# Antibody Fv designs against an Rrf2 family transcriptional regulator

The target was an Rrf2 family transcriptional regulator from a Gemmatimonadota bacterium.

Target sequence: MILSRACNYGLQAVLHLARHDGRPLLCKEISQALNIPQHFLAKILQDLSRRSLLQSFKGRGGGFKLARSADKIKLLDVVETIEGAEFDAGCVLGLRECSDEEACPVHHQWKQIRAQILNMLSEKSVKGLLEDTASQCLLALAEVKN

Starting Fv, numbered sequentially along each chain: VH: EVQLVESGGGLIQPGGSLRLSCAASGFTSSSYIMSWVRQAPGKGLEWVSVIKYDGKTNYADSVKGRFTISRDNSKNTLYLQMSSLRAEDTAVYYCARLGPLGRGYWGQGTMVTVSS VL: DIQMTQSPFTLSASVGDRVTITCRASQSEEINVNWYQQKPGKAPKLLIYADKNLESGVPSRFSGSESGTDFTLTISSLQPEDFATYYCQQSNIVPYTFGQGTKVEIK

In silico complex, binder last:
């Protein structure tokens, strides 16, 4: 798994909120719908709100919703908020001595793969992901048991 | 500390060539989209060129075919190779880093003067 | 290519005035709009990114908003140090085009 679990949960939460016509959802509601631990999800939702990707509302009828239109939220915006901009910038094997000058066998291949991952995350919007034909998996995730 | 330091500007005759450098520190330049922006004296800002994460490049129509953006990741340095320079290329050239959400960080610029 | 049409070109105002600068984009989808301040002889300084996000260290009198293709920079109470030229920029779709600039002059 290249993205952290926190990042996976953050992406799923953003997609879930985008599907639910903009009414605020409580952390508890999102946690139950996605089967994500509520305390872990709460920290993720707070981070996303501090970066103005989500908007939080207090009181009755409160919760979280997108702060930006789904077509303006790139996947990389969510990933950077949770992981920081230089996630996985180092050696994929975790070797301290691995560098461009003294590269391990996979160093240069990893750099190319990482560049493609960054490009994909920077080009793909939340709206675009929801409209993709592969979204059958996402529709299944959004299916809530009665 | 994030820093971008441009260098290589100067006076050059029309038709000449010049290479600008932008030394990046405090971050890994390959983790960002890097760009050149210019400003002619007394004029507005003009986007010039970009290099993306995978090394793909794009150019403004005014410089296409004459300018080449490149990056040396081992030196954490961005370049702008300029050729067939014209008087209208006279400007301060800024190096810019573009992060997620379009958040930009700029250097202080280097002056290029194209004059006979 | 996305065009950014900025208005007004020049604006005269007094200290304490509410100032509004507008940038109209040729489309609203998938773009992020930055706002920059530039003083004579200085590099541009980021004020607002992603339409509405205030850059760290920028005074709260600066704000951004969007409605469709209209993007707005507002200074709620103009201060003497806000005398400058302001630019909008689209930063998500190549080319990353700028507005023409608005010079704010304090009377």
């Amino acid at each position: 798994m290249i993205l952290s679990r926190a990042c996976n949960y953050g992406l799923q939460a953003v997609l879930h909120l985008a599907r639910h016509d903009g009414r605020p959802l409580l952390c508890k509601e999102i946690s139950q719908a996605l089967n994500i631990p509520q305390h872990f999800l709460a920290k993720i939702l707070q981070d996303l709100s501090r970066r103005s990707l989500l908007q939080s509302f207090k009181g009755r009828g409160g919760g979280f919703k997108l702060a930006r239109s789904a077509d303006k939220i790139k996947l990389l915006d969510v990933v950077e908020t949770i992981e920081g901009a230089e996630f996985d910038a180092g050696c994929v094997l975790g070797l301290r001595e691995c560098s461009d000058e003294e590269a391990c066998p996979v160093h240069h291949q990893w750099k190319q793969i990482r560049a493609q991952i960054l490009n994909m995350l920077s080009e793909k919007s939340v709206k675009g992901l929801l409209e993709d034909t592969a979204s059958q998996c996402l529709l299944a995730l959004a299916e809530v048991k009665n | 500390e994030v820093q971008l330091v441009e260098s290589g500007g100067g006076l050059i005759q029309p038709g000449g060539s010049l290479r600008l450098s932008c030394a990046a520190s405090g971050f890994t330049s390959s983790s960002y989209i890097m760009s050149w922006v210019r400003q002619a004296p007394g004029k507005g800002l003009e986007w010039v060129s970009v290099i993306k994460y995978d090394g793909k490049t794009n150019y403004a129509d005014s410089v296409k075919g004459r300018f080449t953006i490149s990056r040396d990741n081992s030196k954490n340095t961005l370049y702008l190779q300029m050729s067939s320079l014209r008087a209208e290329d006279t400007a301060v050239y800024y190096c810019a880093r573009l992060g997620p959400l379009g958040r930009g960080y700029w250097g202080q610029g280097t002056m290029v003067t194209v004059s006979s | 290519d996305i065009q950014m049409t900025q208005s007004p070109f020049t604006l005269s105002a007094s200290v304490g005035d509410r100032v509004t600068i507008t940038c109209r984009a040729s489309q609203s989808e998938e773009i992020n709009v930055n706002w920059y301040q530039q003083k004579p002889g200085k590099a541009p300084k980021l004020l607002i990114y992603a339409d509405k996000n205030l850059e760290s260290g920028v005074p709260s009198r600066f704000s951004g908003s969007e409605s469709g293709t209209d993007f707005t920079l507002t200074i709620s109470s103009l201060q003497p140090e806000d005398f400058a030229t302001y630019y909008c920029q689209q930063s998500n779709i190549v080319p990353y085009t700028f507005g023409q600039g608005t010079k704010v002059e304090i009377k």

All structures and binding outcomes here were computed, and none was measured.

## 1. Heavy Y32L and light I31Y

Heavy Y32L with light I31Y was predicted to impair binding severely, and the starting design remained the baseline. Heavy Y32 in CDR-H1 had rested against target A85, while light I31 in CDR-L1 only grazed target R68 and K72. The mutant could not be placed reliably. Either the lost ring or the added bulk could have been responsible.

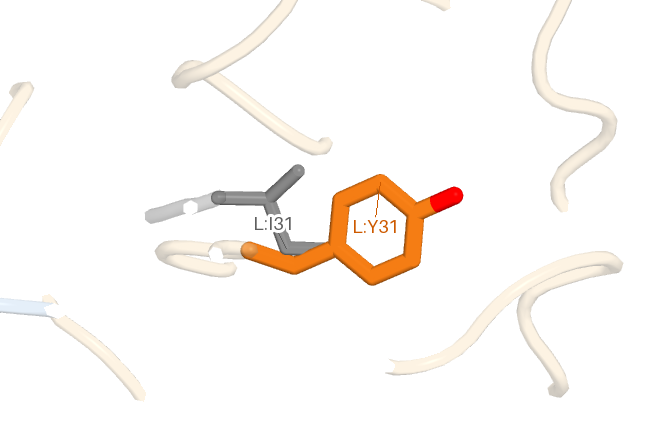
Light I31Y, with the old side chain gray and the new one orange; target residues, blue in these close-ups, are too distant to appear. Here and below, any dashes link polar atoms that lie close in one sampled model; the text goes by what most predictions agree on, which may be fewer bonds.

## 2. Heavy S31Y and light S28D

Pairing heavy S31Y with light S28D was also predicted to impair binding greatly. Heavy S31 had touched target E86 and hydrogen-bonded to target R114, whereas light S28 hardly reached target K72. No dependable complex emerged. A tyrosine may not fit where serine sat so close, although the aspartate could have contributed.

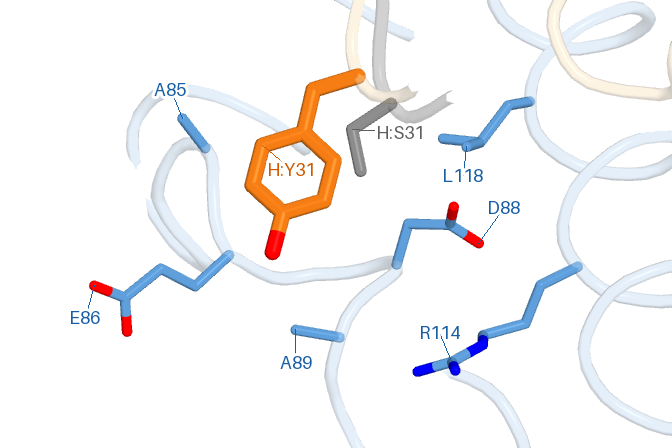
Heavy S31Y near target E86, D88 and R114.

## 3. Heavy Y53W

On its own, heavy Y53W was predicted to impair binding sharply. This CDR-H2 tyrosine had lain against target L76, A115, L118, N119 and S122, all helical residues. With tryptophan the binding orientation became uncertain, suggesting that the surface had no room for a larger ring.

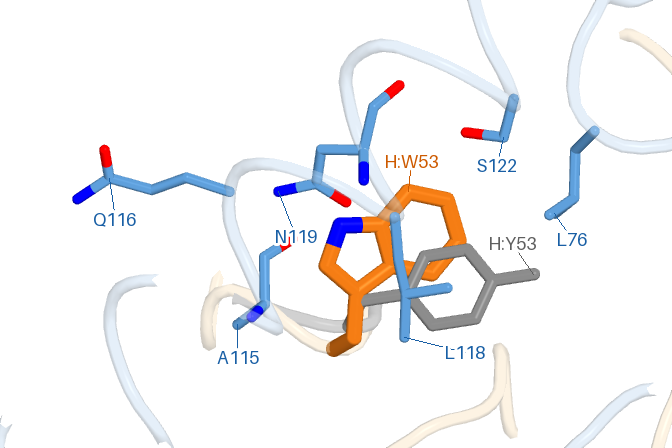
Heavy Y53W laid onto the earlier pose, beside target L76, A115, L118, N119 and S122.

## 4. Heavy F27I

Heavy F27I left predicted binding about the same and was not kept. Both side chains only brushed target E86. Heavy S31 switched its hydrogen bond from target R114 to D88, heavy Y32 gained one to target E86, and light A50 settled against target R68, with no net benefit.

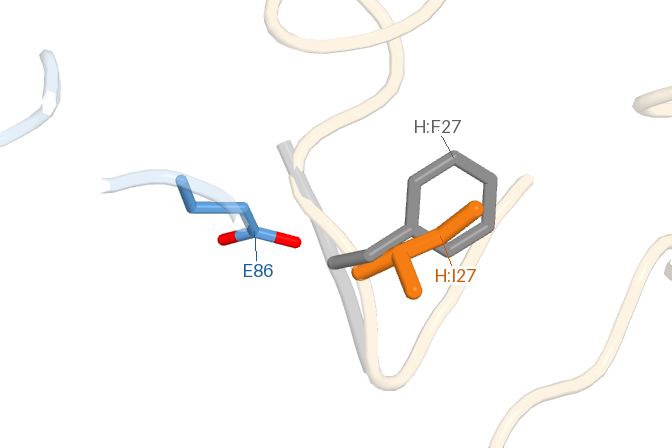
Heavy F27I beside target E86.

## 5. Light I31V and K52N

Light I31V with light K52N was predicted to improve binding, and this mutant became the baseline. Where isoleucine had made only glancing contact, light V31 formed a backbone hydrogen bond to target K72. Light position 52 in CDR-L2 stayed peripheral, grazing target R68 instead of A67, and heavy L101 gained contact with target L53.

A smaller side chain may have let CDR-L1 approach more closely, and removing a lysine may have eased repulsion near target R68 and K72. Neither mutation was tested alone.

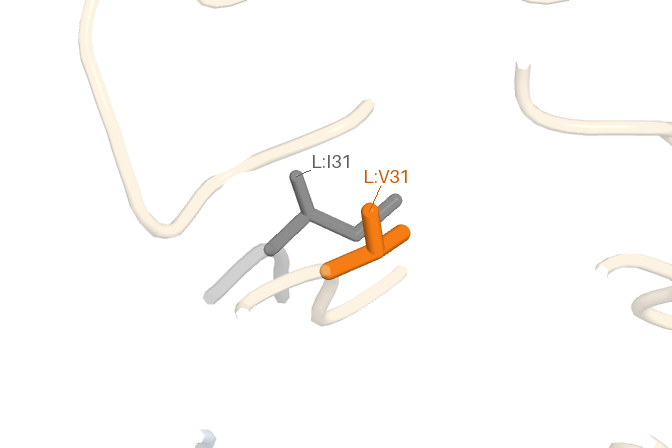
Light I31V, with no target residue near enough to draw.

## 6. Heavy P100V and light N53I

Together, heavy P100V and light N53I were predicted to improve binding, and both were carried forward. In CDR-H3, proline had packed against target E80, and valine reached target D77 as well. Light position 53 exchanged a hydrogen bond to target S52 for packing against S52 and R68. Isoleucine may suit the nonpolar stretch of that arginine's side chain, but the gain belonged to the pair.

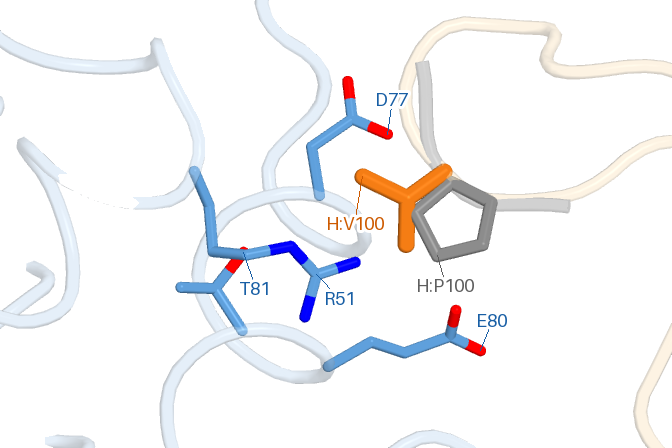
Heavy P100V among target R51, D77, E80 and T81.

## 7. Heavy V100A

Predicted binding was essentially unchanged by heavy V100A, so valine stayed. Alanine kept the contact with target E80 but lost D77, and heavy Y53 lost target A115. Valine's extra reach therefore seemed dispensable, and the preceding gain may have owed more to removing proline or to light I53.

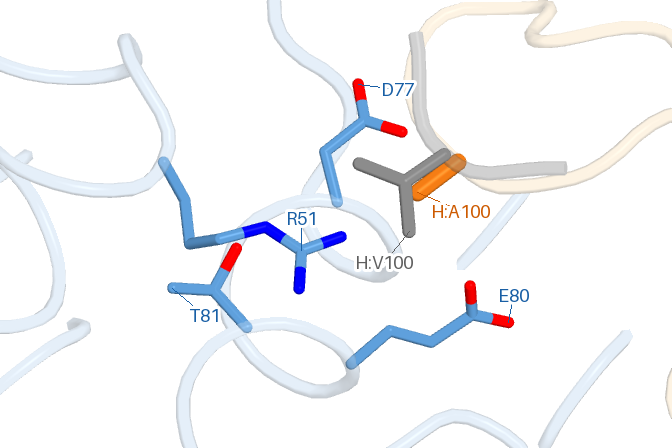
Heavy V100A among target R51, D77, E80 and T81.

## 8. Light N32Y and A50I

A large impairment of binding was predicted for light N32Y with light A50I. Light N32 had hydrogen-bonded to the backbone of target K72, and the backbone of light A50 to target R68. The mutant had no trustworthy pose. Such bonds need a close approach, which either larger side chain could have blocked.

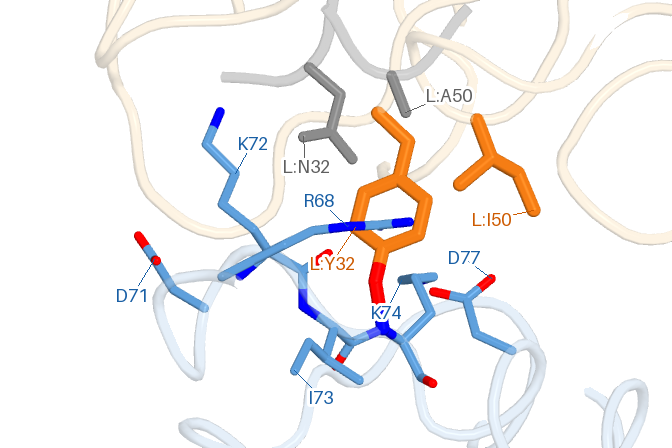
Light N32Y and A50I near target R68, D71, K72 and I73.

## 9. Heavy T28N

Heavy T28N made little difference to predicted binding and was set aside. Threonine had formed two kinds of hydrogen bond to target E86, and asparagine retained only the one from its backbone. The side-chain bond apparently mattered little in this baseline.

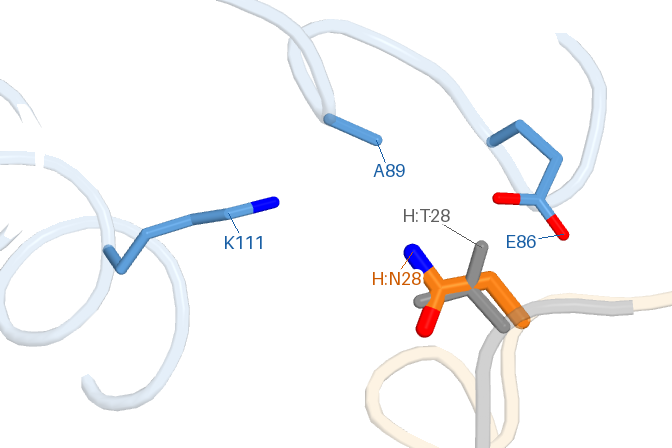
Heavy T28N near target E86, A89 and K111.

## 10. Heavy Y53P

Heavy Y53P was predicted to improve binding and gave a new baseline. Proline kept only target L118 from the tyrosine's broad patch, but CDR-H1 rearranged. Heavy F27 packed against target A85, and heavy T28 replaced its earlier bonds to target E86 with bonds to the backbones of A85 and E86. Heavy S31 lost its bond to target R114.

Taken with the tryptophan result, this suggested that bulk at heavy 53 kept CDR-H1 from seating against the target loop. Proline may also have stiffened CDR-H2.

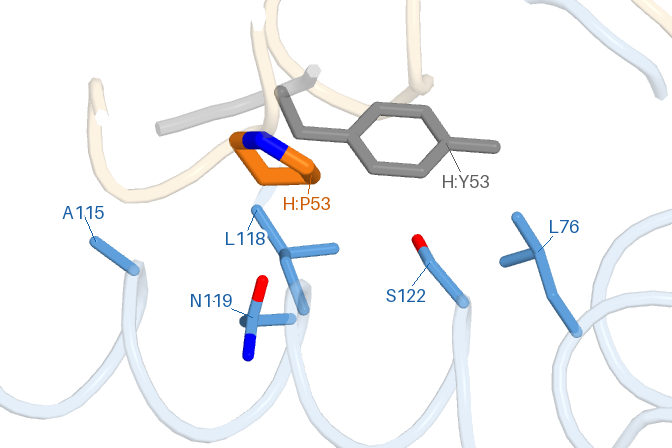
Heavy Y53P beside target L76, A115, L118, N119 and S122.

## 11. Heavy L101Y

The heavy L101Y mutant was predicted to impair binding drastically. Like leucine, tyrosine packed among target S52, L53, R68 and I73 and kept a backbone hydrogen bond to D77. It even added a bond to the backbone of target S52, while heavy Y32 traded packing on target A85 for a bond to E80. These contacts did not explain so large a loss, though the ring may have strained a pocket better sized for leucine.

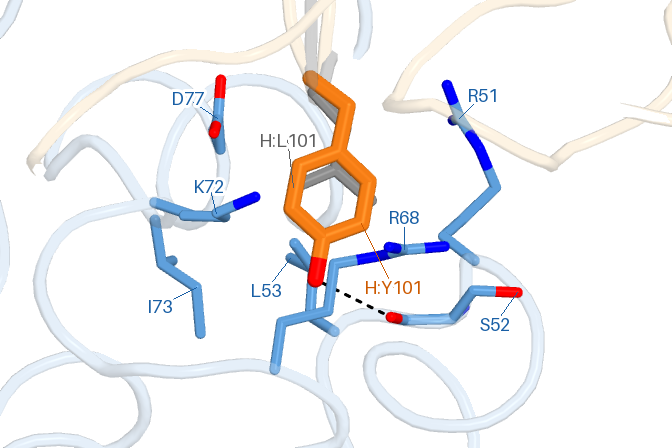
Heavy L101Y among target S52, L53, R68, I73 and D77.

## 12. Heavy F27Y and T28V

Combining heavy F27Y and T28V was predicted to impair binding, and the baseline stood. Heavy Y27 still lay against target A85. Heavy V28, however, made no stable contact, whereas threonine had bonded to the target backbone from A85 to F87 and touched D88. Heavy S31 and Y32 also lost contacts with this loop, and new bonds from heavy S29 to target D88 and heavy D54 to target N119 did not compensate. Valine lacks threonine's hydroxyl, a plausible cause that this pair could not isolate.

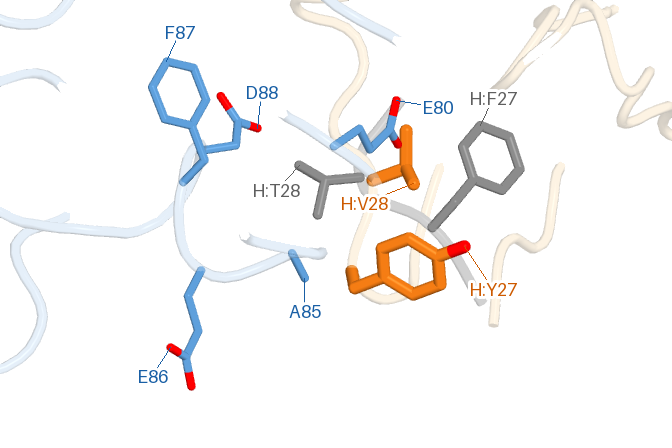
Heavy T28V and F27Y near target A85, E86, F87 and D88.

## 13. Heavy G99K

Heavy G99K was predicted to impair binding heavily. The CDR-H3 glycine had sat just within reach of target D77 and E80. Although lysine would complement their charge, no convincing pose was found. The loop may have needed glycine's small size or backbone freedom.

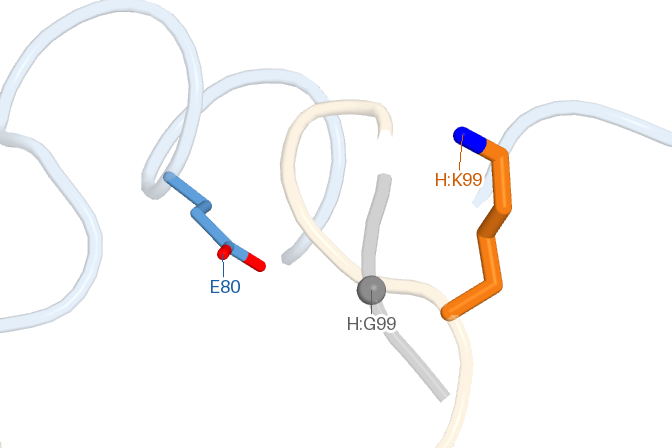
Heavy G99K laid onto the earlier pose, beside target E80.

## 14. Heavy Y32R

With heavy Y32R, predicted binding stayed roughly level, and tyrosine was retained. Arginine formed a salt bridge to target E80 and preserved both the bond to the A85 backbone and the contact with F87. It gave up packing on target L76 and A85, while heavy T28 and S31 lost some of their hold on the loop. The charge pairing appeared only to offset those losses.

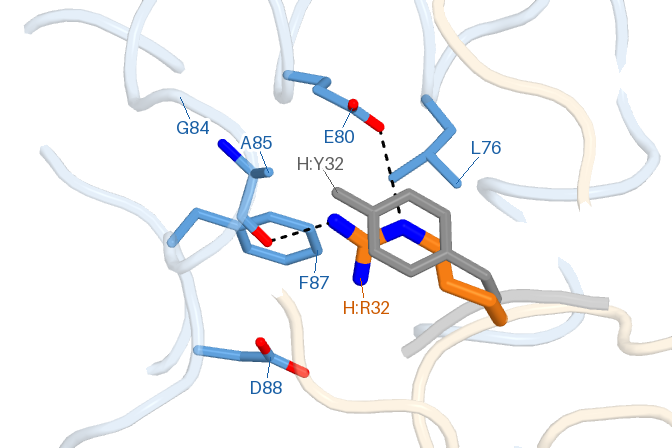
Heavy Y32R among target L76, E80, A85 and F87.

## What the target wants from a binder

The best design was mutant 10, carrying heavy Y53P and P100V with light I31V, K52N and N53I. Its interface was modeled with confidence, and it was predicted to bind far better than the starting Fv.

Final sequence: VH: EVQLVESGGGLIQPGGSLRLSCAASGFTSSSYIMSWVRQAPGKGLEWVSVIKPDGKTNYADSVKGRFTISRDNSKNTLYLQMSSLRAEDTAVYYCARLGVLGRGYWGQGTMVTVSS VL: DIQMTQSPFTLSASVGDRVTITCRASQSEEVNVNWYQQKPGKAPKLLIYADNILESGVPSRFSGSESGTDFTLTISSLQPEDFATYYCQQSNIVPYTFGQGTKVEIK

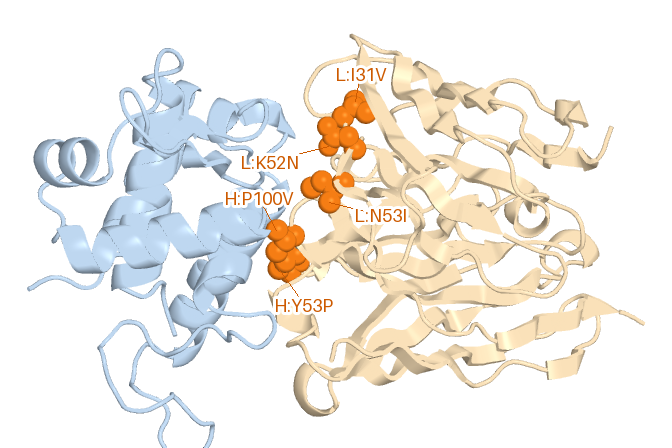
The final complex, with the target pale blue, the binder pale orange and the mutated side chains as orange spheres.

The predictions favored a close fit to the target's A85 to D88 loop, with hydrogen-bonding side chains at heavy 28 and 31 and tyrosine or arginine at heavy 32. They preferred compact proline at heavy 53 against target L118, glycine at heavy 99, and leucine at heavy 101 among target S52, L53, R68 and I73. Valine and alanine served about equally at heavy 100.

On the light chain, the favored design had small residues at 31, 32 and 50 hydrogen-bonding to target K72 and R68, and isoleucine at 53 against R68. Salt bridges joined light D51 and E66 to target K72, light E29 to target K127, heavy R97 to target E80 and heavy K52 to target E123, though none of these binder residues was varied.

Above all, the predictions argued against added bulk at close contacts. Every mutant with a large predicted loss had introduced a large side chain, and extra contacts alone were a poor guide to improvement.